# Fitting a nanobody to a phage head-tail connector protein

This site poses a problem of mixed chemistry. Aromatic and aliphatic side chains lie among charged ones, so a binder must cover greasy surface without leaving polar groups stranded. The target is a phage gp6-like head-tail connector protein from Planctomycetia, possibly a single domain of it.

Target sequence: MGLEVVTPAAVEPISVEEAKAHARILTDADDALVGVLCKAARRHVEARCNRSLAVQTYELSLHDMPAHGWPWELPRPPLVSVESIVVRGPDGSLGAVDPSAYRVVLGTPGLVAPVGAWPSAARGPAAVTVRYVAGWTPEELPEDARVALLMLVAHWYDRREPVAAGSLSEVPLAVDAPLGGIDWRTRG

Starting nanobody (VHH): QVQLVESGGGSVQAGGSLRLSCAASGYTSSILLMGWFRQAPGKEREGVAALYVRVDFTYYADSVKGRFTVSLDNAKNTVYLQMNSLKPEDTALYYCAARGPGWFGSFSPGSIDYWGQGTQVTVSA

In silico complex, binder last:
Amino acid sequence: MGLEVVTPAAVEPISVEEAKAHARILTDADDALVGVLCKAARRHVEARCNRSLAVQTYELSLHDMPAHGWPWELPRPPLVSVESIVVRGPDGSLGAVDPSAYRVVLGTPGLVAPVGAWPSAARGPAAVTVRYVAGWTPEELPEDARVALLMLVAHWYDRREPVAAGSLSEVPLAVDAPLGGIDWRTRG
Amino acid sequence: QVQLVESGGGSVQAGGSLRLSCAASGYTSSILLMGWFRQAPGKEREGVAALYVRVDFTYYADSVKGRFTVSLDNAKNTVYLQMNSLKPEDTALYYCAARGPGWFGSFSPGSIDYWGQGTQVTVSA
């Protein structure tokens, strides 16, 4: 059970210019830092909310095929498309599941379900590999997410002294309210 | 923050029918799946039927296929279980169940976020 970004975001959901305007940053001298903070804010919210805030290609690796015909949810909605499902068969050979053998529900949640039954998989690392595209475009990004990103960048910019990565993960309580509208975390 | 309230349990003779209801309240926008489990005396709790709220997908245990139908009234946030052709082995405490988002590869008690109190179904020979 592993999730990897195969094709990272080509465009950040908020720009350096947008972040500077919100934080009232008047200098261009810190543009490289602001860019790093924009990326860090996006990645922080993505992990916290189990969401993809930019169009990205993911690869999900599973140790086993999901049991008995149940649809399974792909992480980091909204789901845009499923590129492939590859299964390691009992003989160790890799086979792509024909797209006609499963249904895909796009959006939030993003689901995959078999038309009949899933093929048998040899248990183990990467027994099943799903490659898929998920995330909002910049124009689709919910305003709650945009506000949260801008607040995080401004907060961290104000604390831009050299500090450990853990200090950059500190998040003000004010960010919790806008994030509630996009939060897709599992309960437990 | 989600509350599930079951109703419709009772006693019936074999071959009869019952309809269970489960109304959800609270933060129901987070519910992805609703369904039913049952637990007979001396047995483990088992999945009976479920549906996904946002998609046209339903699940039935093999023992109930063709006899039970699960359905949803979105306006009332209420899931129903129509139980026809009831058998004595269907006697159990029936629990409404719901789960929220997040990847999970199986339908088991461990995958459920919210439980109802249970409603007894008794089928006499």

Every structure and outcome here is a computed prediction, with no affinity measurement behind it. Residues are numbered sequentially along each chain, not by an antibody scheme. Each candidate carries substitutions in the binder and is compared with the parent sequence, the best design up to that point.

## CDR1 and the target's Leu111 patch

Problem: Tyr27 in CDR1 has no steady contact with the target. Would swapping the parent sequence for p.Tyr27His improve predicted binding?

Solution: No, it is a lateral change. His27 finds no lasting partner either, so the smaller ring probably leaves the interface undisturbed.

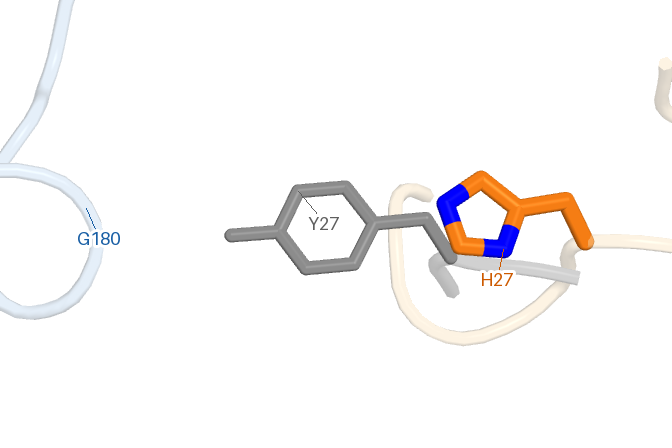
p.Tyr27His near target Gly180, with the old side chain in gray, the new one in orange and the target in blue. Dashes in these pictures mark polar contacts in a single prediction; only those that persist from model to model count as bonds in the text.

Problem: Tyr52 in CDR2 rests against target Leu111. If we introduce p.Tyr52Ser, should we expect the binder to improve?

Solution: No, expect a decline. The candidate has no reliable modelled pose. Serine is probably too short and polar to cover the leucine as the ring does.

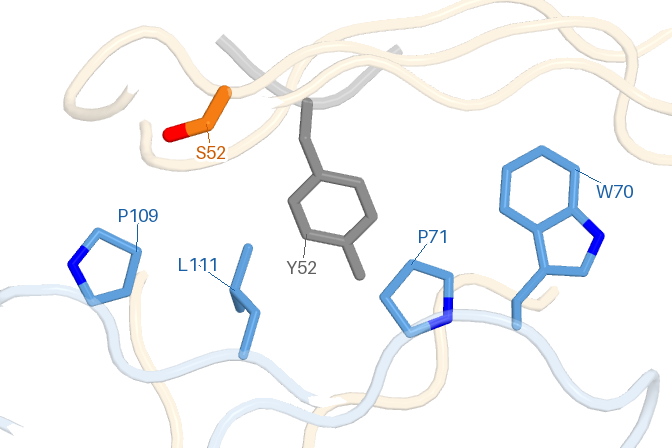
p.Tyr52Ser with target Trp70, Pro71, Pro109 and Leu111.

Problem: Leu33 in CDR1 lacks a steady contact, and Phe104 in CDR3 grazes target Trp72. With p.Leu33Glu and p.Phe104Leu together, is the nanobody predicted to bind more or less avidly?

Solution: Less avidly, and its placement becomes uncertain. A charge at position 33 might disturb the binder's own packing, but this pair cannot separate the two effects.

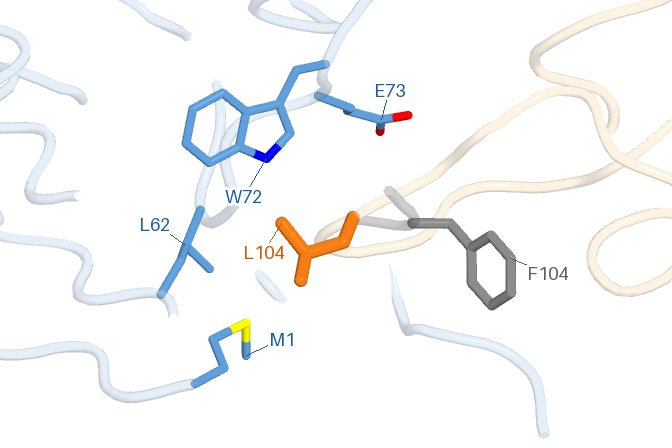
p.Phe104Leu with target Met1, Leu62, Trp72 and Glu73.

## CDR3 and the neighbouring loops

Problem: Pro101 in CDR3 lies against target Trp184. Would p.Pro101Thr be a predicted improvement on the parent sequence?

Solution: No, it is a sideways move. Thr101 keeps that contact, suggesting that another compact side chain can serve. Binder Phe104 picks up target Met1, Leu60 and Glu73, while binder Trp103 lets go of Met1.

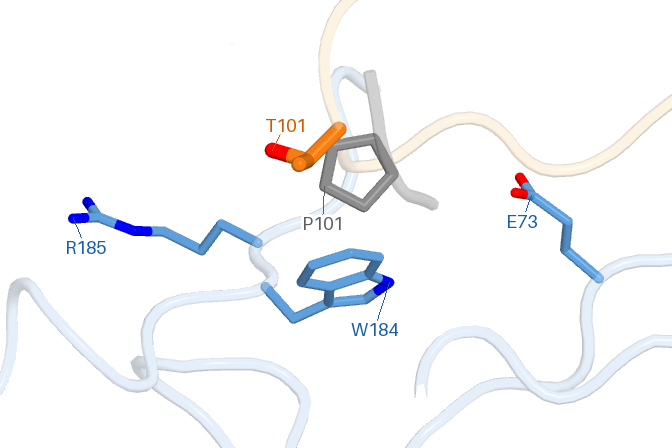
p.Pro101Thr with target Glu73, Trp184 and Arg185.

Problem: Leu33 has no regular target partner, while Phe57 in CDR2 packs against target Pro71. Should we expect a gain from p.Leu33Phe with p.Phe57Trp?

Solution: No, expect a decline. No dependable pose emerges. Both substitutions add bulk, so crowding is plausible, though neither can be singled out.

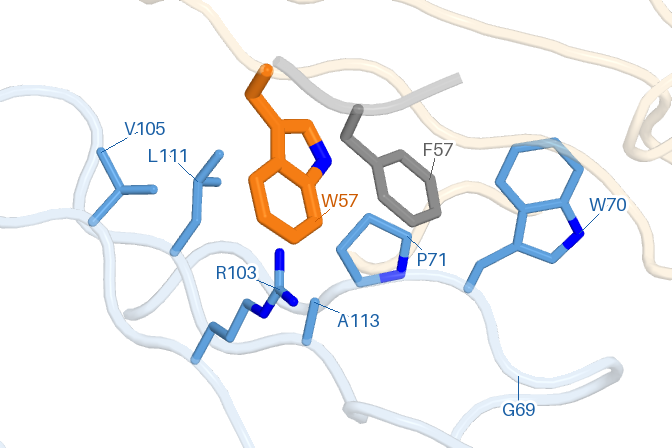
p.Phe57Trp with target Trp70, Pro71, Arg103, Val105, Leu111 and Ala113.

Problem: Phe104 only brushes target Trp72. Does p.Phe104Leu alone make predicted binding more or less avid?

Solution: About equally avid. Leu104 skims target Glu73, and binder Ala50 loses touch with target Trp70. This tolerance suggests that the earlier paired decline comes from p.Leu33Glu, alone or in combination.

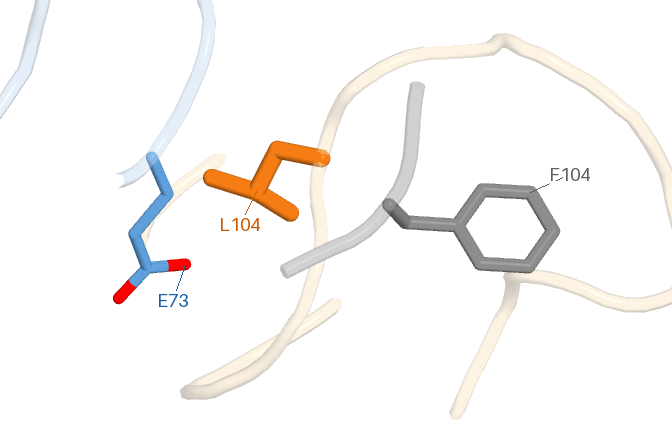
p.Phe104Leu beside target Glu73.

Problem: Tyr27 makes no sustained contact with the target. Would trading the parent sequence for p.Tyr27Trp improve the prediction?

Solution: No, the two are level. Trp27 also stays out of contact. With smaller and larger rings both neutral, this position appears to lie outside the interface.

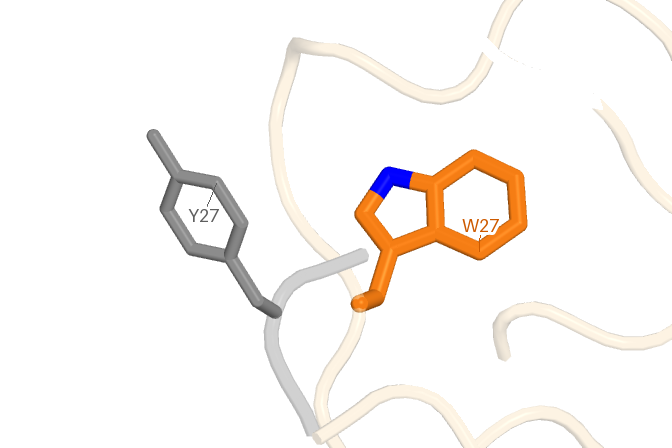
p.Tyr27Trp, with the old binder laid onto the new pose and no target residue close enough to draw.

## CDR2 beside the target's tryptophans

Problem: Tyr59 in CDR2 leans on target Trp70. If we introduce p.Tyr59Met, should we expect better binding?

Solution: Yes, improvement is expected, and this candidate becomes the parent sequence. Met59 reaches both target Trp70 and Pro71, and binder Tyr52 gains a hydrogen bond to target Glu73. A flexible, nonpolar chain may follow these adjacent rings better than rigid tyrosine can.

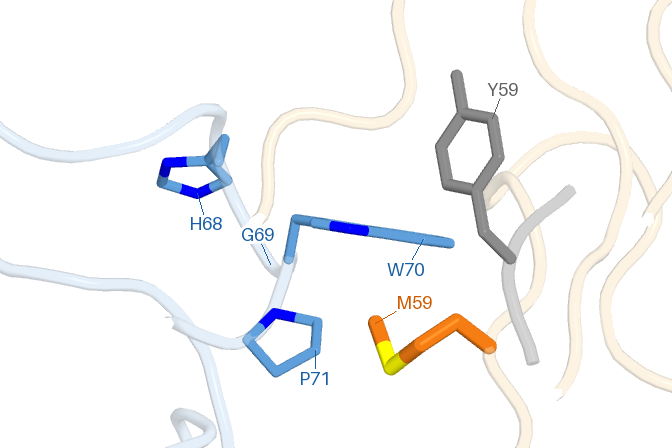
p.Tyr59Met with target His68, Gly69, Trp70 and Pro71.

Problem: Tyr52 now packs against target Pro71, Glu73 and Leu111 and hydrogen-bonds to Glu73. Is p.Tyr52Asn predicted to bind more or less avidly?

Solution: Far less avidly, with no trustworthy pose. Asparagine can form hydrogen bonds but lacks tyrosine's reach and broad face. Together with the serine result, this suggests that a small polar group cannot replace the ring.

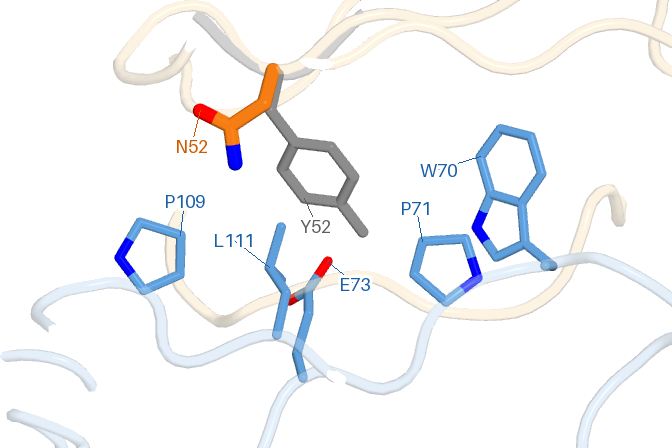
p.Tyr52Asn laid onto the earlier design's pose, with target Trp70, Pro71, Glu73, Pro109 and Leu111.

Problem: Arg54 in CDR2 lies against target Trp184. Would switching to p.Arg54Ile improve predicted binding?

Solution: No, it is a setback. Ile54 touches target Pro109 as well as Trp184, but binder Tyr52 loses target Pro71, and the backbone of binder Gly102 loses its hydrogen bond to target Glu73. Arginine's long, cationic side chain may suit the tryptophan better than a branched hydrocarbon.

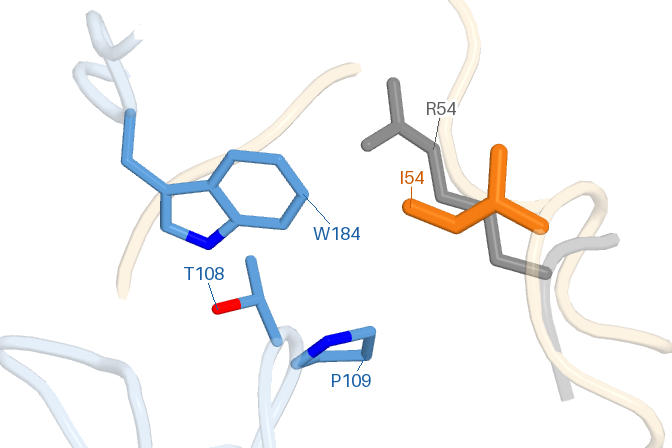
p.Arg54Ile with target Thr108, Pro109 and Trp184.

Problem: Arg54 contacts target Trp184, and Arg99 in CDR3 forms a salt bridge with target Glu73. Should we expect p.Arg54Leu with p.Arg99Tyr to help?

Solution: No, expect a steep decline. The model cannot place this candidate with confidence. Tyrosine cannot supply the salt bridge, and leucine may share isoleucine's drawback, but their separate costs are unknown.

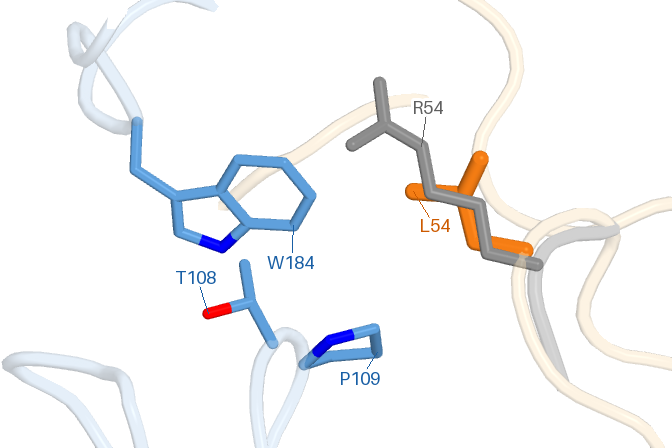
p.Arg54Leu with target Thr108, Pro109 and Trp184.

## Around the target's C-terminal loop

Problem: Phe104 makes only glancing contact with target Glu73. Is p.Phe104His predicted to bind more or less avidly than the parent sequence?

Solution: About equally avidly, although the pose shifts. His104 packs against and hydrogen-bonds to target Arg187, which also bonds to the backbone of binder Pro101. Binder Trp103 gains a bond to the target Glu73 backbone, while binder Gly102 loses its bond to that residue. Binder Tyr52 trades target Pro71 for Pro109. Gains and losses seem to cancel.

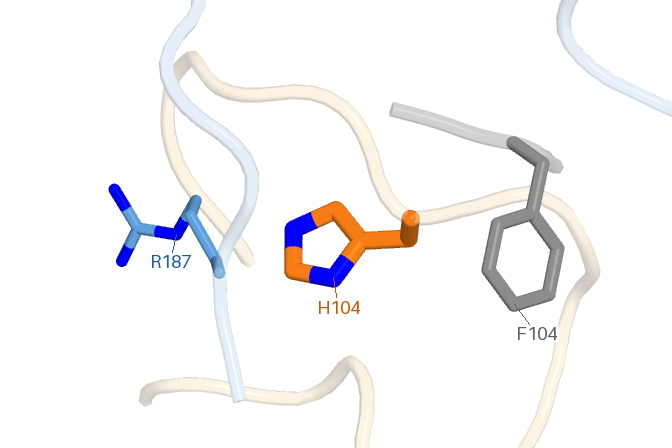
p.Phe104His with target Arg187, the old binder laid onto the new pose.

Problem: Leu32 in CDR1 touches target Pro109 and Trp184, and the backbone of Gly102 in CDR3 hydrogen-bonds to target Glu73. Would adopting p.Leu32His with p.Gly102Ser improve the prediction?

Solution: Yes, it is an improvement, and both substitutions enter the parent sequence. His32 keeps only Trp184, Ser102 preserves the backbone bond, and binder Tyr52 and Val55 take up Pro109. The gain comes despite binder Arg54 approaching the like charge of target Arg51. Histidine may suit the tryptophan ring, or serine may steady CDR3, but neither is tested alone.

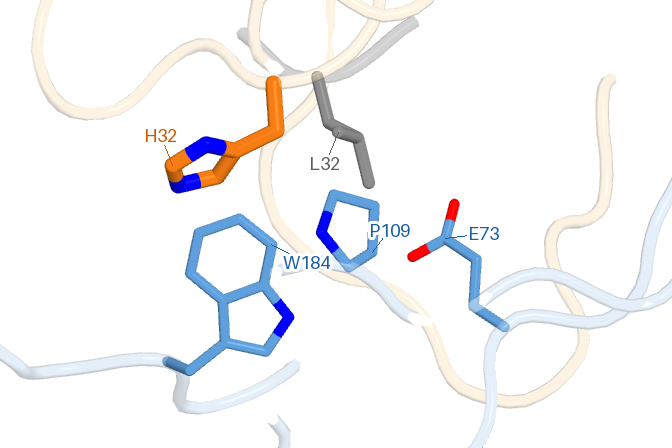
p.Leu32His with target Glu73, Pro109 and Trp184.

Problem: Phe57 covers target Pro71, Arg103, Leu111 and Ala113, while Pro101 meets target Trp184 and Arg185. If we introduce p.Phe57Tyr and p.Pro101Thr, should we expect improvement?

Solution: No, expect no meaningful change. Tyr57 keeps the same partners, and Thr101 moves to target Arg187. Hydrogen bonds from CDR3 to target Glu73 rearrange, and binder Ser102 pairs backbones with target Arg185, but binder Trp103 loses target Met1 and Pro75. The polar gains may simply offset the lost packing.

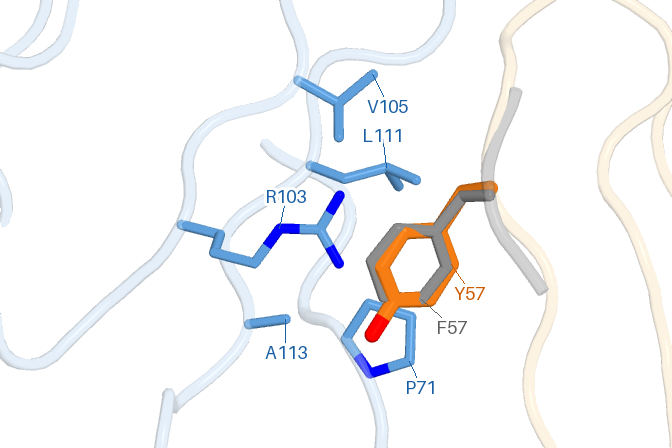
p.Phe57Tyr with target Pro71, Arg103, Val105, Leu111 and Ala113.

## Along the target's Trp70 to Glu73 stretch

Problem: Gly105 in CDR3 lightly touches target Trp70, Pro71 and Glu73. Is p.Gly105Ser predicted to bind more or less avidly?

Solution: Less avidly. Ser105 merely grazes target Pro71, Trp72 and Glu73, and the contacts do not explain the decline. In this parent sequence, serine may restrict the loop without gaining a firm partner.

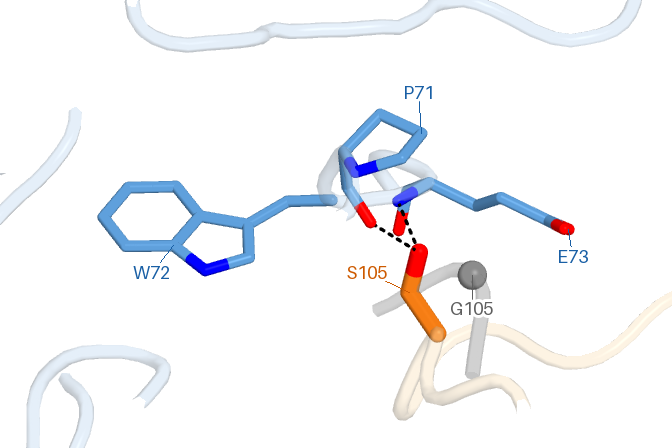
p.Gly105Ser with target Pro71, Trp72 and Glu73.

Problem: Ala50 in CDR2 has no steady target contact in the present parent sequence. Would p.Ala50Pro improve predicted binding?

Solution: Yes, it is a large improvement, and this candidate becomes the parent sequence. Pro50 and binder framework residue Ala61 both settle against target Trp70. Binder Phe104 reaches target Pro66, and binder Gly105 forms a backbone-to-backbone hydrogen bond with target Glu73. Binder Tyr52 gives up its Glu73 bond and its contact with target Pro109, and binder Phe57 leaves target Pro71. Proline's ring probably fills space beside the tryptophan and helps reseat the loops.

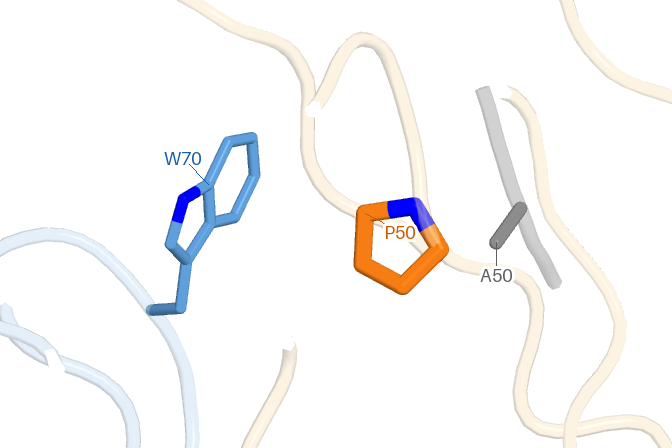
p.Ala50Pro beside target Trp70.

Problem: Gly105 now pairs backbones with target Glu73. If we introduce p.Gly105Ser in this setting, should we expect improvement?

Solution: No, expect little change. Ser105 keeps the backbone bond and adds a side-chain bond to Glu73, while binder Ser106 bonds to the backbone of target Pro71. These partners may offset the cost that serine carries in the previous parent sequence, though they bring no net gain.

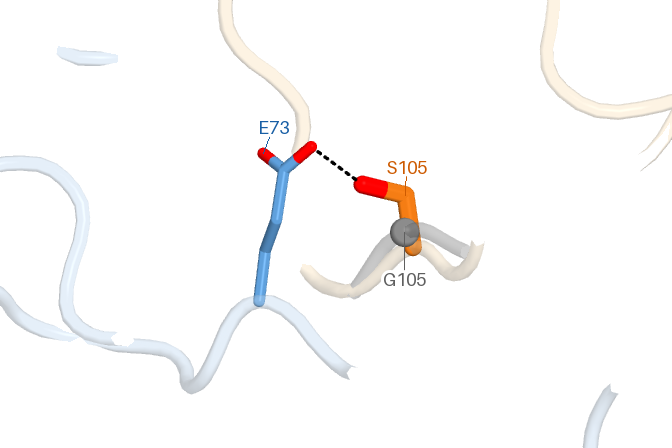
p.Gly105Ser beside target Glu73.

## The interface as a whole

The best design carries p.Leu32His, p.Ala50Pro, p.Tyr59Met and p.Gly102Ser. It is predicted to bind far better than the starting nanobody, with a confidently modelled interface.

Final sequence: QVQLVESGGGSVQAGGSLRLSCAASGYTSSIHLMGWFRQAPGKEREGVAPLYVRVDFTMYADSVKGRFTVSLDNAKNTVYLQMNSLKPEDTALYYCAARGPSWFGSFSPGSIDYWGQGTQVTVSA

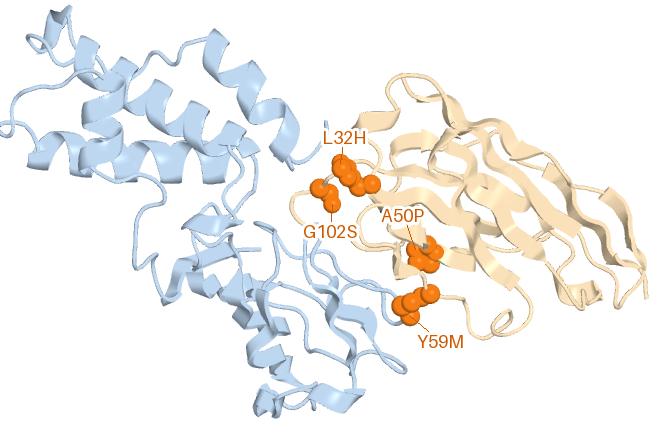
The final complex, with the target in pale blue, the binder in pale orange and side chains that differ from the start as orange spheres.

The predictions favor close nonpolar packing around target Trp70, supplied by binder Pro50, Met59, Ala61 and Phe107. They favor a large ring at binder position 52, against target Pro71, Glu73 and Leu111. Beside it, binder Val55 and Phe57 cover the strand surface around target Val105. Target Trp184 is met by the flat groups of binder His32 and Arg54 and by compact Pro101.

In CDR3, the favored design spreads binder Trp103 and Phe104 over the hydrophobic patch around target Met1, although position 104 tolerates leucine or histidine in earlier parent sequences. Target Glu73 receives a salt bridge from binder Arg99 and a backbone bond from binder Gly105, while target Arg187 pairs with binder Asp113.

The predictions disfavor small polar residues at binder position 52 and isoleucine at 54, and give no reason to replace glycine at 105. They also advise caution with the paired substitutions that remove both Arg54 and Arg99 or put charge or bulk at position 33. Changing the ring at position 27 offers nothing, and extra hydrogen bonds alone do not ensure a gain. The clearest predicted rewards come from a closer fit around target Trp70.